User: A loop phenylalanine sits in the target site on this cyanobacterial pyroglutamyl peptidase I (peptidase C15). How does my antibody Fv meet it?

Target: MTAKILLTSFDTWLPHQKSNSSDDLLAKISQIESLPDSLTFLRKLPVDFQRAPNLAIAEINQLQPDTIICCGMAESRQKLTVESCACCDSDILKTAVNLEPLVADLGATEISHEAGKFVCEALYYAVLKHICDSQIAAKCIFVHVPILTPDNADKIVADFLLVMRRLTLAANK

Starting Fv: VH: QVQLVQSGAEVKKPGASVKVSCKAFGYTFTDHSIHWVRQAPGQGLEWVGWINPKSGKTNYAQKFQGRVTMTRDTSISTAYMELSRLRSDDTAVYYCARGFRQPKGLAIWGQGTMVTVSS VL: DIQMTQSPSSVSASVGDRVTIACRASESIEYALNWYQQRPGKAPQLLIYAAMFLESGVPSRFSGSGSGTDFTLTINSLQPEDFATYYCQQSLKDPETFGGGTKLEIK

A model of the two together, with the target as the first chain:
């Protein structure tokens, strides 16, 4: 039985940005030969509060993934950070995934409890709400990706692959 | 049409209380927070607090803790703000405004309620 | 509490001018910055949310930029209806404080 995995990344939103680190990460992942057979990429989502959730939800409905990992750029962070929750107005939705074992013993990865108040959090909230309201059995996390440099890229890719594997094994239970 | 309609102007003496209502139309009342913002004559905007109509949870600016109470009646889609122990410097227009699901500012405002506190 | 400082407190300008209004937060608010226009005797109207996104129906001559602590509202080619007071507001955390306002007057 092969878990279906959906990975998403964001596009740039300002003229001076050359790339988005979430998409830089997914580009590196896409070039690995040993990837799971059922890995689907939805890359370069628009940085738009309505379009990004709509596109992601449409893909989720069509693909019916077991695992969803949404990725966004975190310019001010040093590590890969897995978000525990998303806020919308006065409402808070938490991932159903137990994050502590997911990130255990990873040197370049932490748990974050503040996803920010921008398009990334809006996407995370909308996907979590859709999964809950539609009673979809999928597991979903949001991962903020720091700017990738020659010094950190290999560690961040390695940690991300392990997070993805751990999450996929949990979904197969 | 989405709108918020507030109760009429009030004149109060110092030490009294005032309760302003804010009735919502055209949307699911429990899906959005209601914020209260005031503006003294010739002055800027001052955030008072919010209420979550689904849970009844509130959060108030420190300046108003102990004097403000925000409530709602979901059966009539109405939010309320009560301010007690009124002072002359509470004279202001009081607005209700709807919070957005994510992540917009306050896009829908009531027309405002003038509260005048005079001896 | 996060302090929001607007400058200038007032500005005189002519129709057709380009005007820039600044807003500074006492600590990083990331992109959680909103701009409002208020005409005399009216409720405020949302112009821009999340620092840079125009609310529906707002003319494209309005734009917002910035992140962190320093933000700017720009009005290109002022129109008669733009003479009003403008407020910034942070919405990262409670209390969701407003700036002191900038009154835009006709010269």
């Amino acid at each position: 039985m092969t878990a279906k995995i959906l990975l998403t990344s964001f596009d740039t939103w300002l003229p001076h940005q050359k790339s988005n680190s979430s998409d830089d990460l997914l580009a590196k992942i896409s070039q690995i030969e040993s990837l799971p057979d059922s890995l689907t990429f939805l890359r370069k989502l628009p940085v738009d509060f309505q379009r990004a959730p709509n596109l992601a939800i449409a893909e989720i409905n069509q693909l019916q993934p077991d695992t969803i990992i949404c990725c966004g750029m975190a310019e001010s962070r040093q590590k890969l950070t897995v978000e525990s929750c998303a806020c919308c107005d006065s409402d808070i939705l938490k991932t159903a995934v137990n994050l502590e074992p997911l990130v255990a013993d990873l040197g370049a990865t932490e748990i974050s409890h503040e996803a920010g108040k921008f398009v990334c959090e809006a996407l995370y909230y909308a996907v979590l709400k859709h999964i809950c309201d539609s009673q979809i059995a999928a597991k979903c996390i949001f991962v903020h990706v720091p700017i990738l440099t020659p010094d950190n890229a290999d560690k961040i890719v390695a940690d991300f692959l392990l997070v993805m594997r751990r999450l996929t094994l949990a979904a197969n239970k | 049409q989405v709108q918020l309609v507030q109760s009429g102007a009030e004149v109060k003496k110092p030490g009294a209380s005032v309760k302003v209502s804010c009735k919502a139309f055209g949307y699911t009342f429990t899906d959005h927070s209601i914020h209260w913002v005031r503006q003294a004559p010739g002055q800027g905007l001052e955030w008072v607090g919010w209420i979550n109509p689904k849970s009844g949870k509130t959060n108030y600016a420190q300046k108003f803790q102990g004097r403000v109470t925000m409530t709602r009646d979901t059966s009539i889609s109405t939010a309320y703000m009560e301010l007690s122990r009124l002072r002359s410097d509470d004279t202001a227009v009081y607005y209700c405004a709807r919070g957005f699901r994510q992540p917009k500012g306050l896009a829908i405002w009531g027309q405002g309620t003038m509260v005048t506190v005079s001896s | 509490d996060i302090q929001m400082t607007q400058s200038p407190s007032s500005v005189s300008a002519s129709v057709g001018d380009r005007v820039t209004i600044a807003c500074r937060a006492s600590e990083s608010i990331e992109y959680a910055l909103n701009w409002y226009q208020q005409r005399p005797g009216k409720a405020p109207q949302l112009l821009i949310y999340a620092a840079m996104f125009l609310e529906s129906g707002v003319p494209s001559r309005f734009s917002g930029s910035g992140s962190g602590t320093d933000f700017t509202l720009t009005i290109n080619s002022l129109q008669p209806e733009d003479f009003a007071t403008y407020y910034c507001q942070q919405s990262l955390k409670d209390p969701e404080t407003f700036g002191g306002g900038t009154k835009l007057e006709i010269k």

Advisor: That is target F49, which touches heavy chain (HC) P103 and light chain (LC) Y49, A50 and F53. The LC also covers target W13, K117 and F118, while the HC reaches target C88, D89 and S90. Binder residues carry HC or LC, and numbering is sequential along each chain. Every structure and outcome here is computed, with no experiment behind it.

User: Is the effect of HC Q102->Y with LC L92->W on affinity positive, negative, or null?

Advisor: Positive, by prediction. HC Q102 touches only target C88. The tyrosine adds target F49, C87, E121 and A122, hydrogen bonding to E121 and the C87 backbone. LC W92 extends the leucine's contact with target K117 to E114 and G116. Both rings probably fill spare room, though their contributions can't be separated. This candidate becomes the parent sequence.

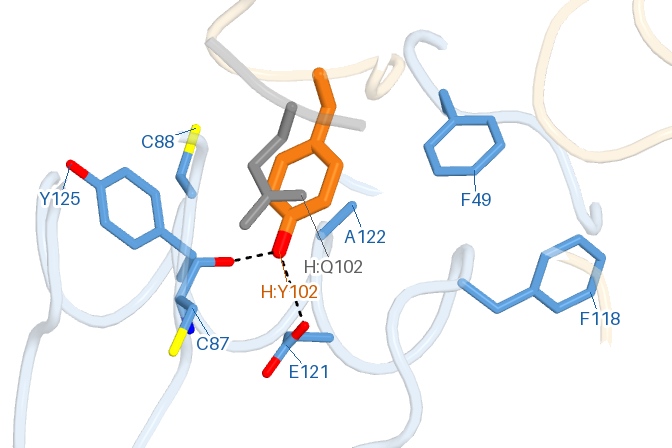
HC Q102->Y near target F49, C87 and E121, with the old side chain gray, the new one orange and target residues blue. In every panel, a dashed line is a polar contact in that particular model; the text follows the consensus of the predictions, so the two can differ.

User: Thinking about HC R101->P. Worth it?

Advisor: Not for binding; little change is expected. Proline keeps target C88 but gives up Y125 and K129. Losing that packing may offset the relief of removing a positive charge beside target K129. The arginine stays.

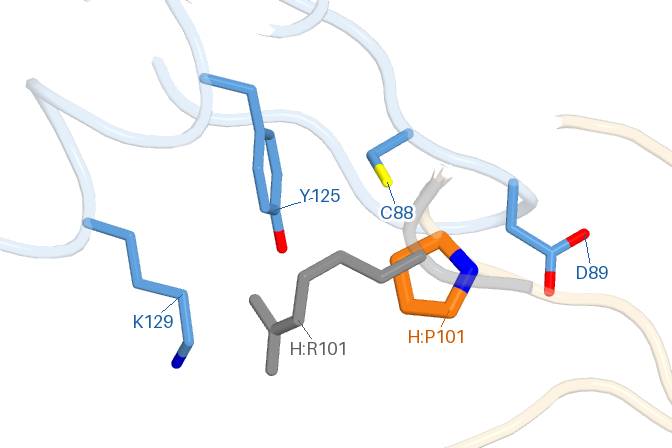
HC R101->P beside target C88, Y125 and K129.

User: Does HC Y102->E leave affinity intact?

Advisor: No, predicted affinity drops sharply, and the candidate can't be placed reliably. Glutamate likely sacrifices the ring's packing against target F49 and A122 while bringing negative charge toward target E121.

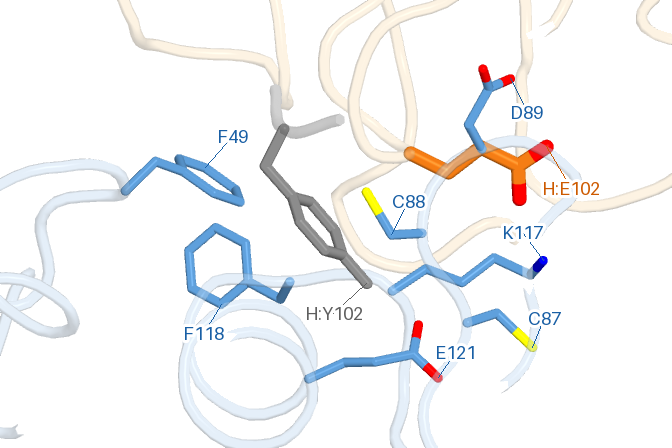
HC Y102->E laid onto the parent pose, near target F49, C87 and E121.

User: Relative to the parent sequence, would HC S33->A with LC K93->R raise or lower binding?

Advisor: Raise it, according to the prediction. HC A33 loses the serine's hydrogen bonds to target D89 and only grazes D89 and S90. HC H35 now bonds to that aspartate, although LC E96 brings a like charge near it and LC W92 loses target E114. Neither residue at LC 93 makes steady contact. The contacts don't readily explain the gain, but both mutations carry forward.

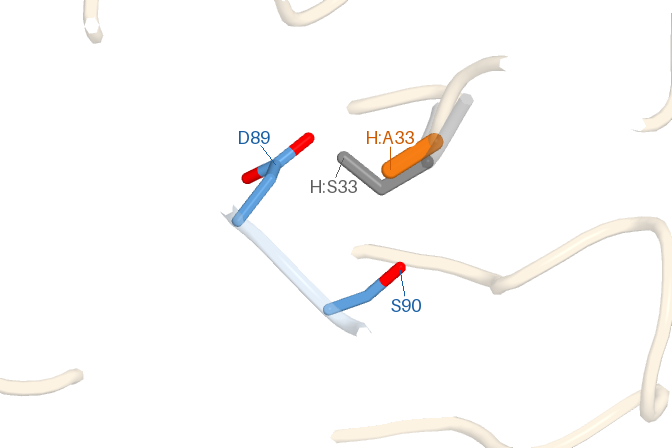
HC S33->A beside target D89 and S90.

User: Is binding worse or better with LC Y31->F?

Advisor: Worse, as modelled. Phenylalanine still lies against target W13 and F118, but the hydrogen bond to W13 is gone. The hydroxyl therefore seems useful, and a new contact between LC F53 and target V47 doesn't compensate.

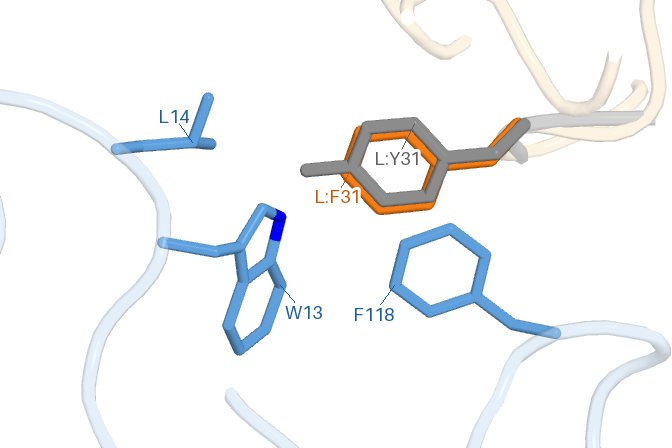
LC Y31->F beside target W13 and F118.

User: Is it true that LC Y31->T with LC R93->S would leave binding unaffected?

Advisor: No, predicted binding falls steeply, with no dependable pose. Threonine is probably too short to replace the tyrosine against target W13 and F118. LC R93 has no steady contact to lose, though its mutation may contribute.

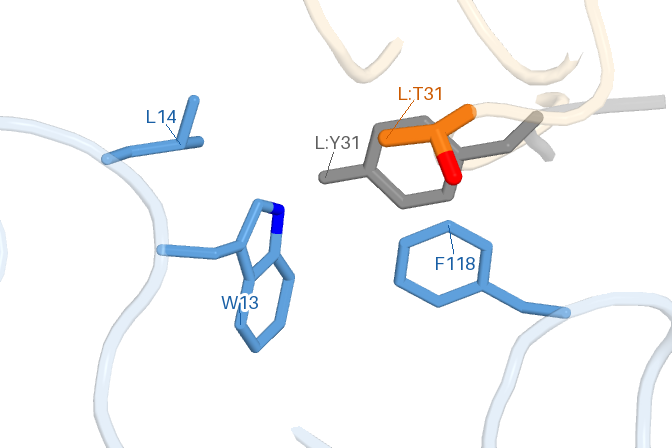
LC Y31->T near target W13, L14 and F118.

User: Is the effect of HC Y102->R with LC A50->Y positive, negative, or null?

Advisor: Strongly negative in the prediction, which settles on no clear arrangement. In the current parent sequence, HC Y102 rests on target A122 and A126, and LC A50 on target F49 and F118. Arginine may suit that nonpolar surface poorly, and tyrosine may crowd the two phenylalanines.

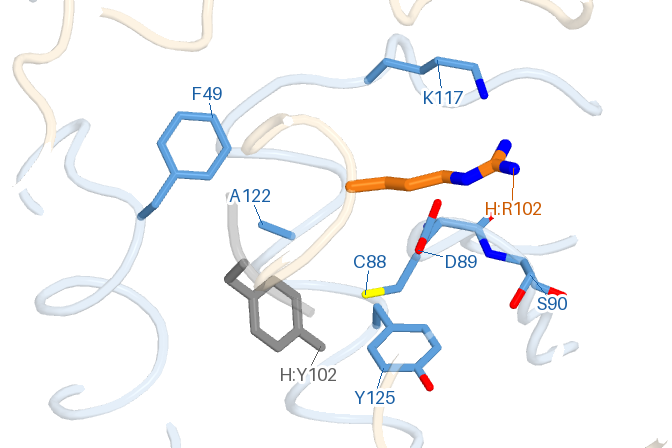
HC Y102->R laid onto the parent pose, near target F49, A122 and Y125.

User: Thinking about LC F53->K plus LC W92->Q. Worth it?

Advisor: Probably not; binding is predicted to fall a long way. LC F53 meets target F49 and F118, while LC W92 covers target G116 and K117, with a backbone hydrogen bond to K117. The new contacts are uncertain, but flexible polar chains are plausibly poor substitutes for these broad rings.

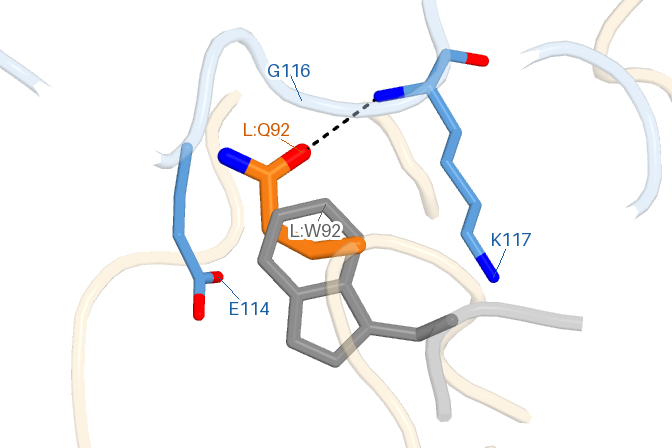
LC W92->Q beside target E114, G116 and K117.

User: Does HC R101->E with HC Y102->F leave affinity intact?

Advisor: No, computed affinity drops greatly, and the pose shifts. HC R101 hydrogen bonds to target Y125 and lies against K129. Glutamate might be expected to attract that lysine, yet it only brushes target C88. HC F102 keeps target A122 but loses A126. Either mutation could be responsible.

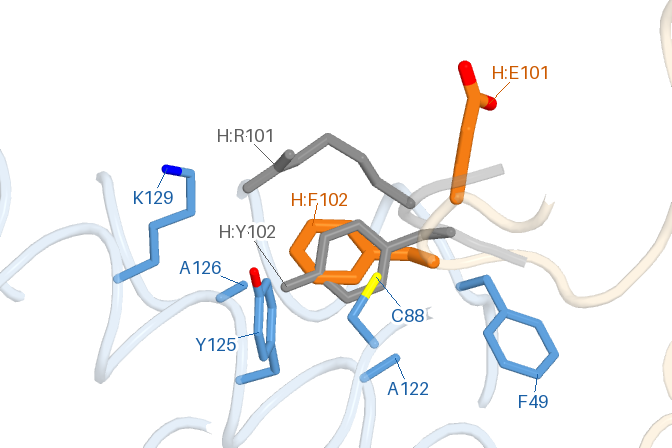
HC R101->E and HC Y102->F near target C88, A122, Y125 and K129.

User: Would HC R101->F with LC F53->V be expected to raise or lower binding?

Advisor: Lower it, most likely by a lot; no trustworthy pose is predicted. Phenylalanine can't reproduce the arginine's hydrogen bond to target Y125, and valine offers target F49 and F118 less surface. Since proline is tolerated at HC 101 in an earlier parent sequence, the LC mutation is the likelier cause.

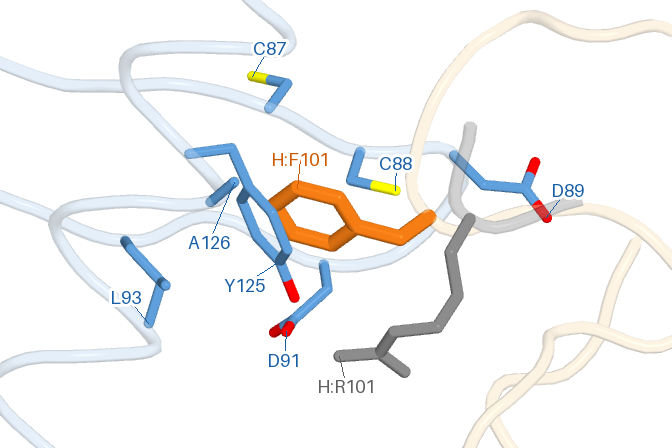
HC R101->F laid onto the parent pose, near target C88 and Y125.

User: Is binding worse or better with HC P103->T and LC Y31->K?

Advisor: Much worse, by prediction, and the binder's placement is unresolved. Threonine may loosen the loop where proline meets target F49. Lysine puts a charge where the tyrosine ring lies against target W13 and F118, probably also costing the W13 hydrogen bond.

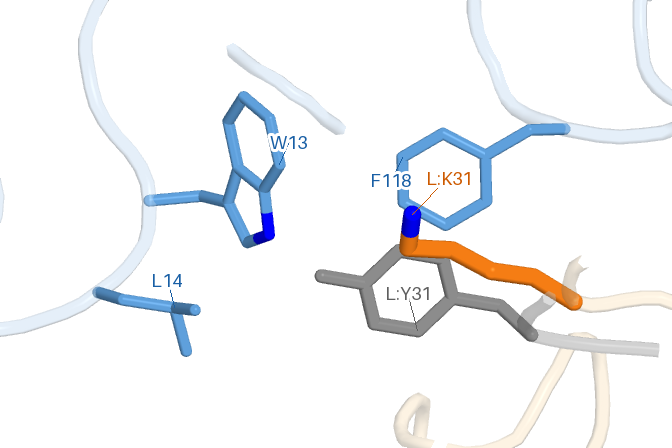
LC Y31->K near target W13 and F118.

User: Is it true that HC A33->N with LC E30->Y would leave binding unaffected?

Advisor: No, binding is predicted to rise. Where alanine hardly reaches, HC N33 packs against target D89, makes a backbone hydrogen bond with it and bonds to S90. LC E30 only skims target G116, whereas tyrosine covers G116 and F118. The bond from HC H35 to target D89 disappears, as do the like-charge pairings of LC E96 with target D89 and HC R101 with target K129. Closer fit at either site could explain the gain, and both mutations join the parent sequence.

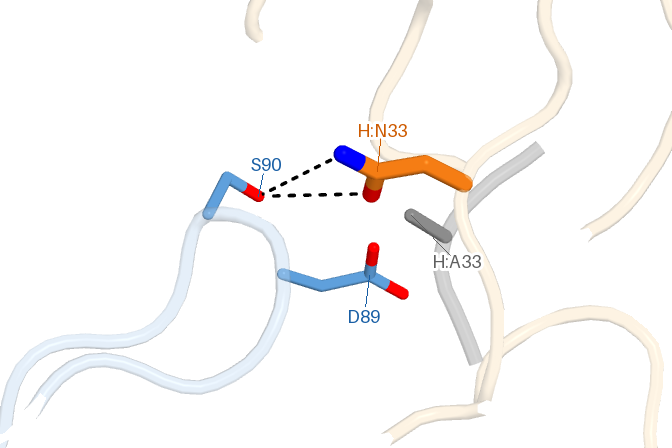
HC A33->N beside target D89 and S90.

User: Is the effect of LC Y31->R with LC F53->N positive, negative, or null?

Advisor: Negative, with a large predicted loss and no reliable complex. The original rings both touch target F118 and between them reach W13 and F49. Charged or polar replacements presumably cover this aromatic patch poorly.

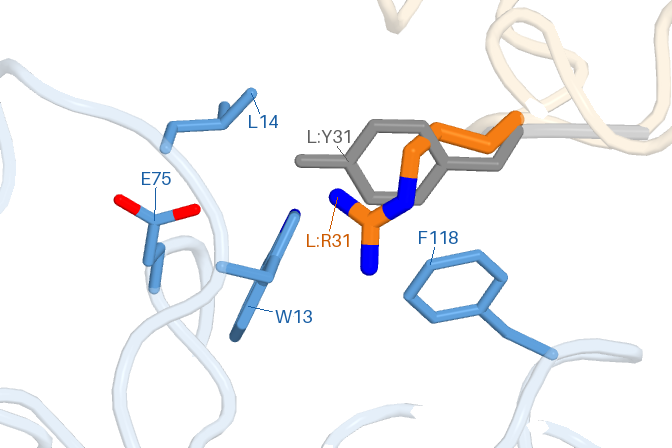
LC Y31->R laid onto the parent pose, near target W13, E75 and F118.

User: Thinking about LC A50->L on its own. Worth it?

Advisor: Probably not; a steep fall in binding is predicted. Alanine's methyl group nestles against target F49 and F118. The leucine candidate gives no credible pose to inspect, but as it is also nonpolar, size is the likely problem.

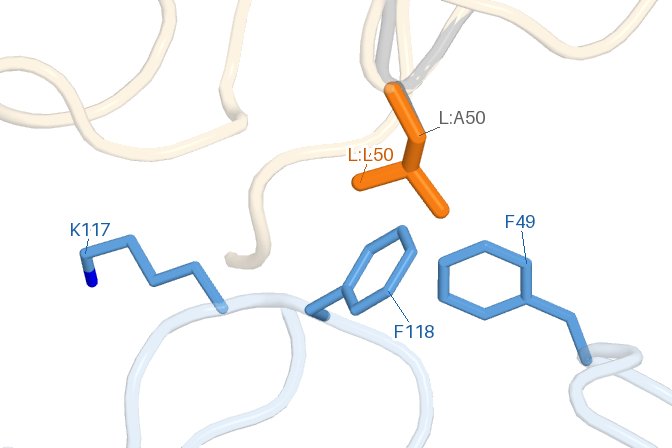
LC A50->L laid onto the parent pose, near target F49 and F118.

User: Does HC P103->R with LC Y30->E leave affinity intact?

Advisor: No, modelled affinity drops. Arginine keeps the proline's contact with target F49, but glutamate loses target F118 and scarcely reaches G116. Elsewhere, LC R93 loses a salt bridge that it makes to target E114 in this parent sequence, while HC Y102 gains target Y125. The result fits a useful ring at LC 30 without isolating it.

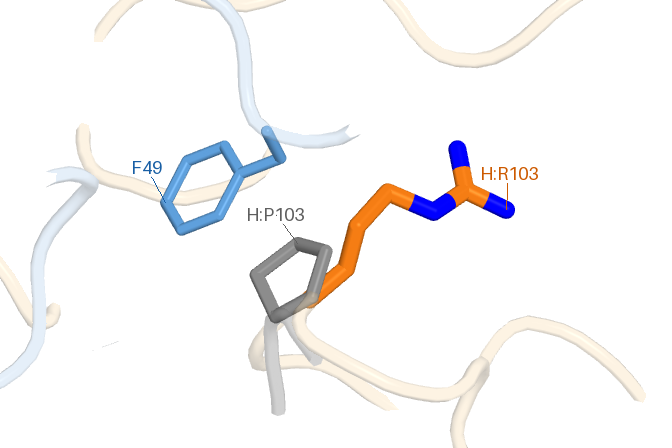
HC P103->R beside target F49.

User: Relative to the parent sequence, would HC K104->P raise or lower binding?

Advisor: Raise it, and the predicted gain is large. Lysine has no lasting contact, whereas proline sits against target F49. HC F100 gains target C88, HC H35 regains its bond to target D89, and HC N33 trades its backbone bond to D89 for a side-chain one. Proline may both add nonpolar contact and stiffen the loop in a suitable shape. The mutation is kept.

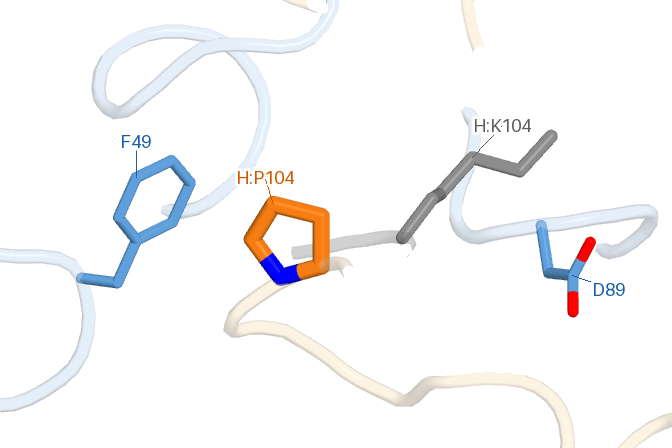
HC K104->P near target F49 and D89.

User: Is binding worse or better with HC N33->H and LC A50->V?

Advisor: Far worse, as computed, with no convincing pose. Histidine may disrupt the asparagine's hydrogen bonds to target D89 and S90. Valine may crowd target F49 and F118, as suspected for leucine and tyrosine there. The parent sequence stands.

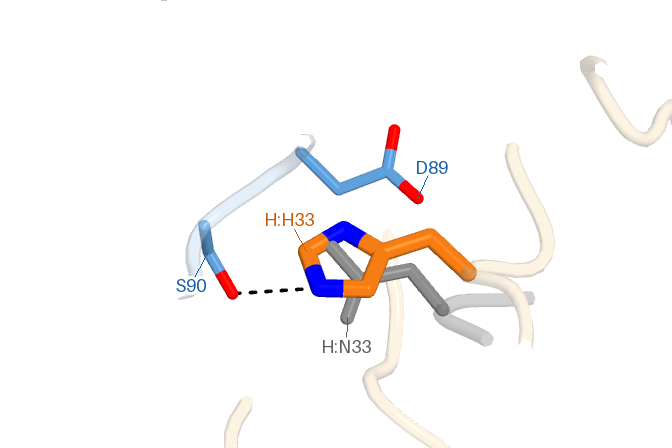
HC N33->H beside target D89 and S90.

User: Which candidate is best overall?

Advisor: The one combining HC S33->N, Q102->Y and K104->P with LC E30->Y, L92->W and K93->R. It is predicted to bind far better than the start, with a confidently modelled interface.

Its sequence: VH: QVQLVQSGAEVKKPGASVKVSCKAFGYTFTDHNIHWVRQAPGQGLEWVGWINPKSGKTNYAQKFQGRVTMTRDTSISTAYMELSRLRSDDTAVYYCARGFRYPPGLAIWGQGTMVTVSS VL: DIQMTQSPSSVSASVGDRVTIACRASESIYYALNWYQQRPGKAPQLLIYAAMFLESGVPSRFSGSGSGTDFTLTINSLQPEDFATYYCQQSWRDPETFGGGTKLEIK

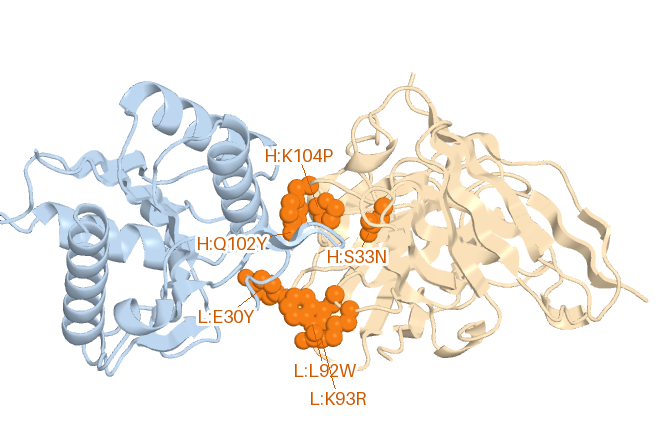
The whole final complex, with the target pale blue, the binder pale orange and side chains that differ from the start as orange spheres.

User: What does this target want from a binder?

Advisor: The predictions favor close, mostly nonpolar cover of target F49, F118 and W13. That means prolines at HC 103 and 104, rings at LC 30 and 53, a small alanine at LC 50, and tyrosine at LC 31 for its hydrogen bond. They also favor tyrosine at HC 102, between target C87 and the helix bearing E121, and tryptophan at LC 92, over target G116 and K117. HC N33 and H35 give target D89 hydrogen-bonding partners, while HC W50 and N52 meet target S90.

Single mutations support HC Y102, HC P104, LC Y31 and LC A50 most directly; the other preferences rest on paired mutations or contacts alone. The predictions argue against enlarging LC 50, putting an acid at HC 102, removing the LC 31 hydroxyl, or trading the interface rings for small or charged side chains.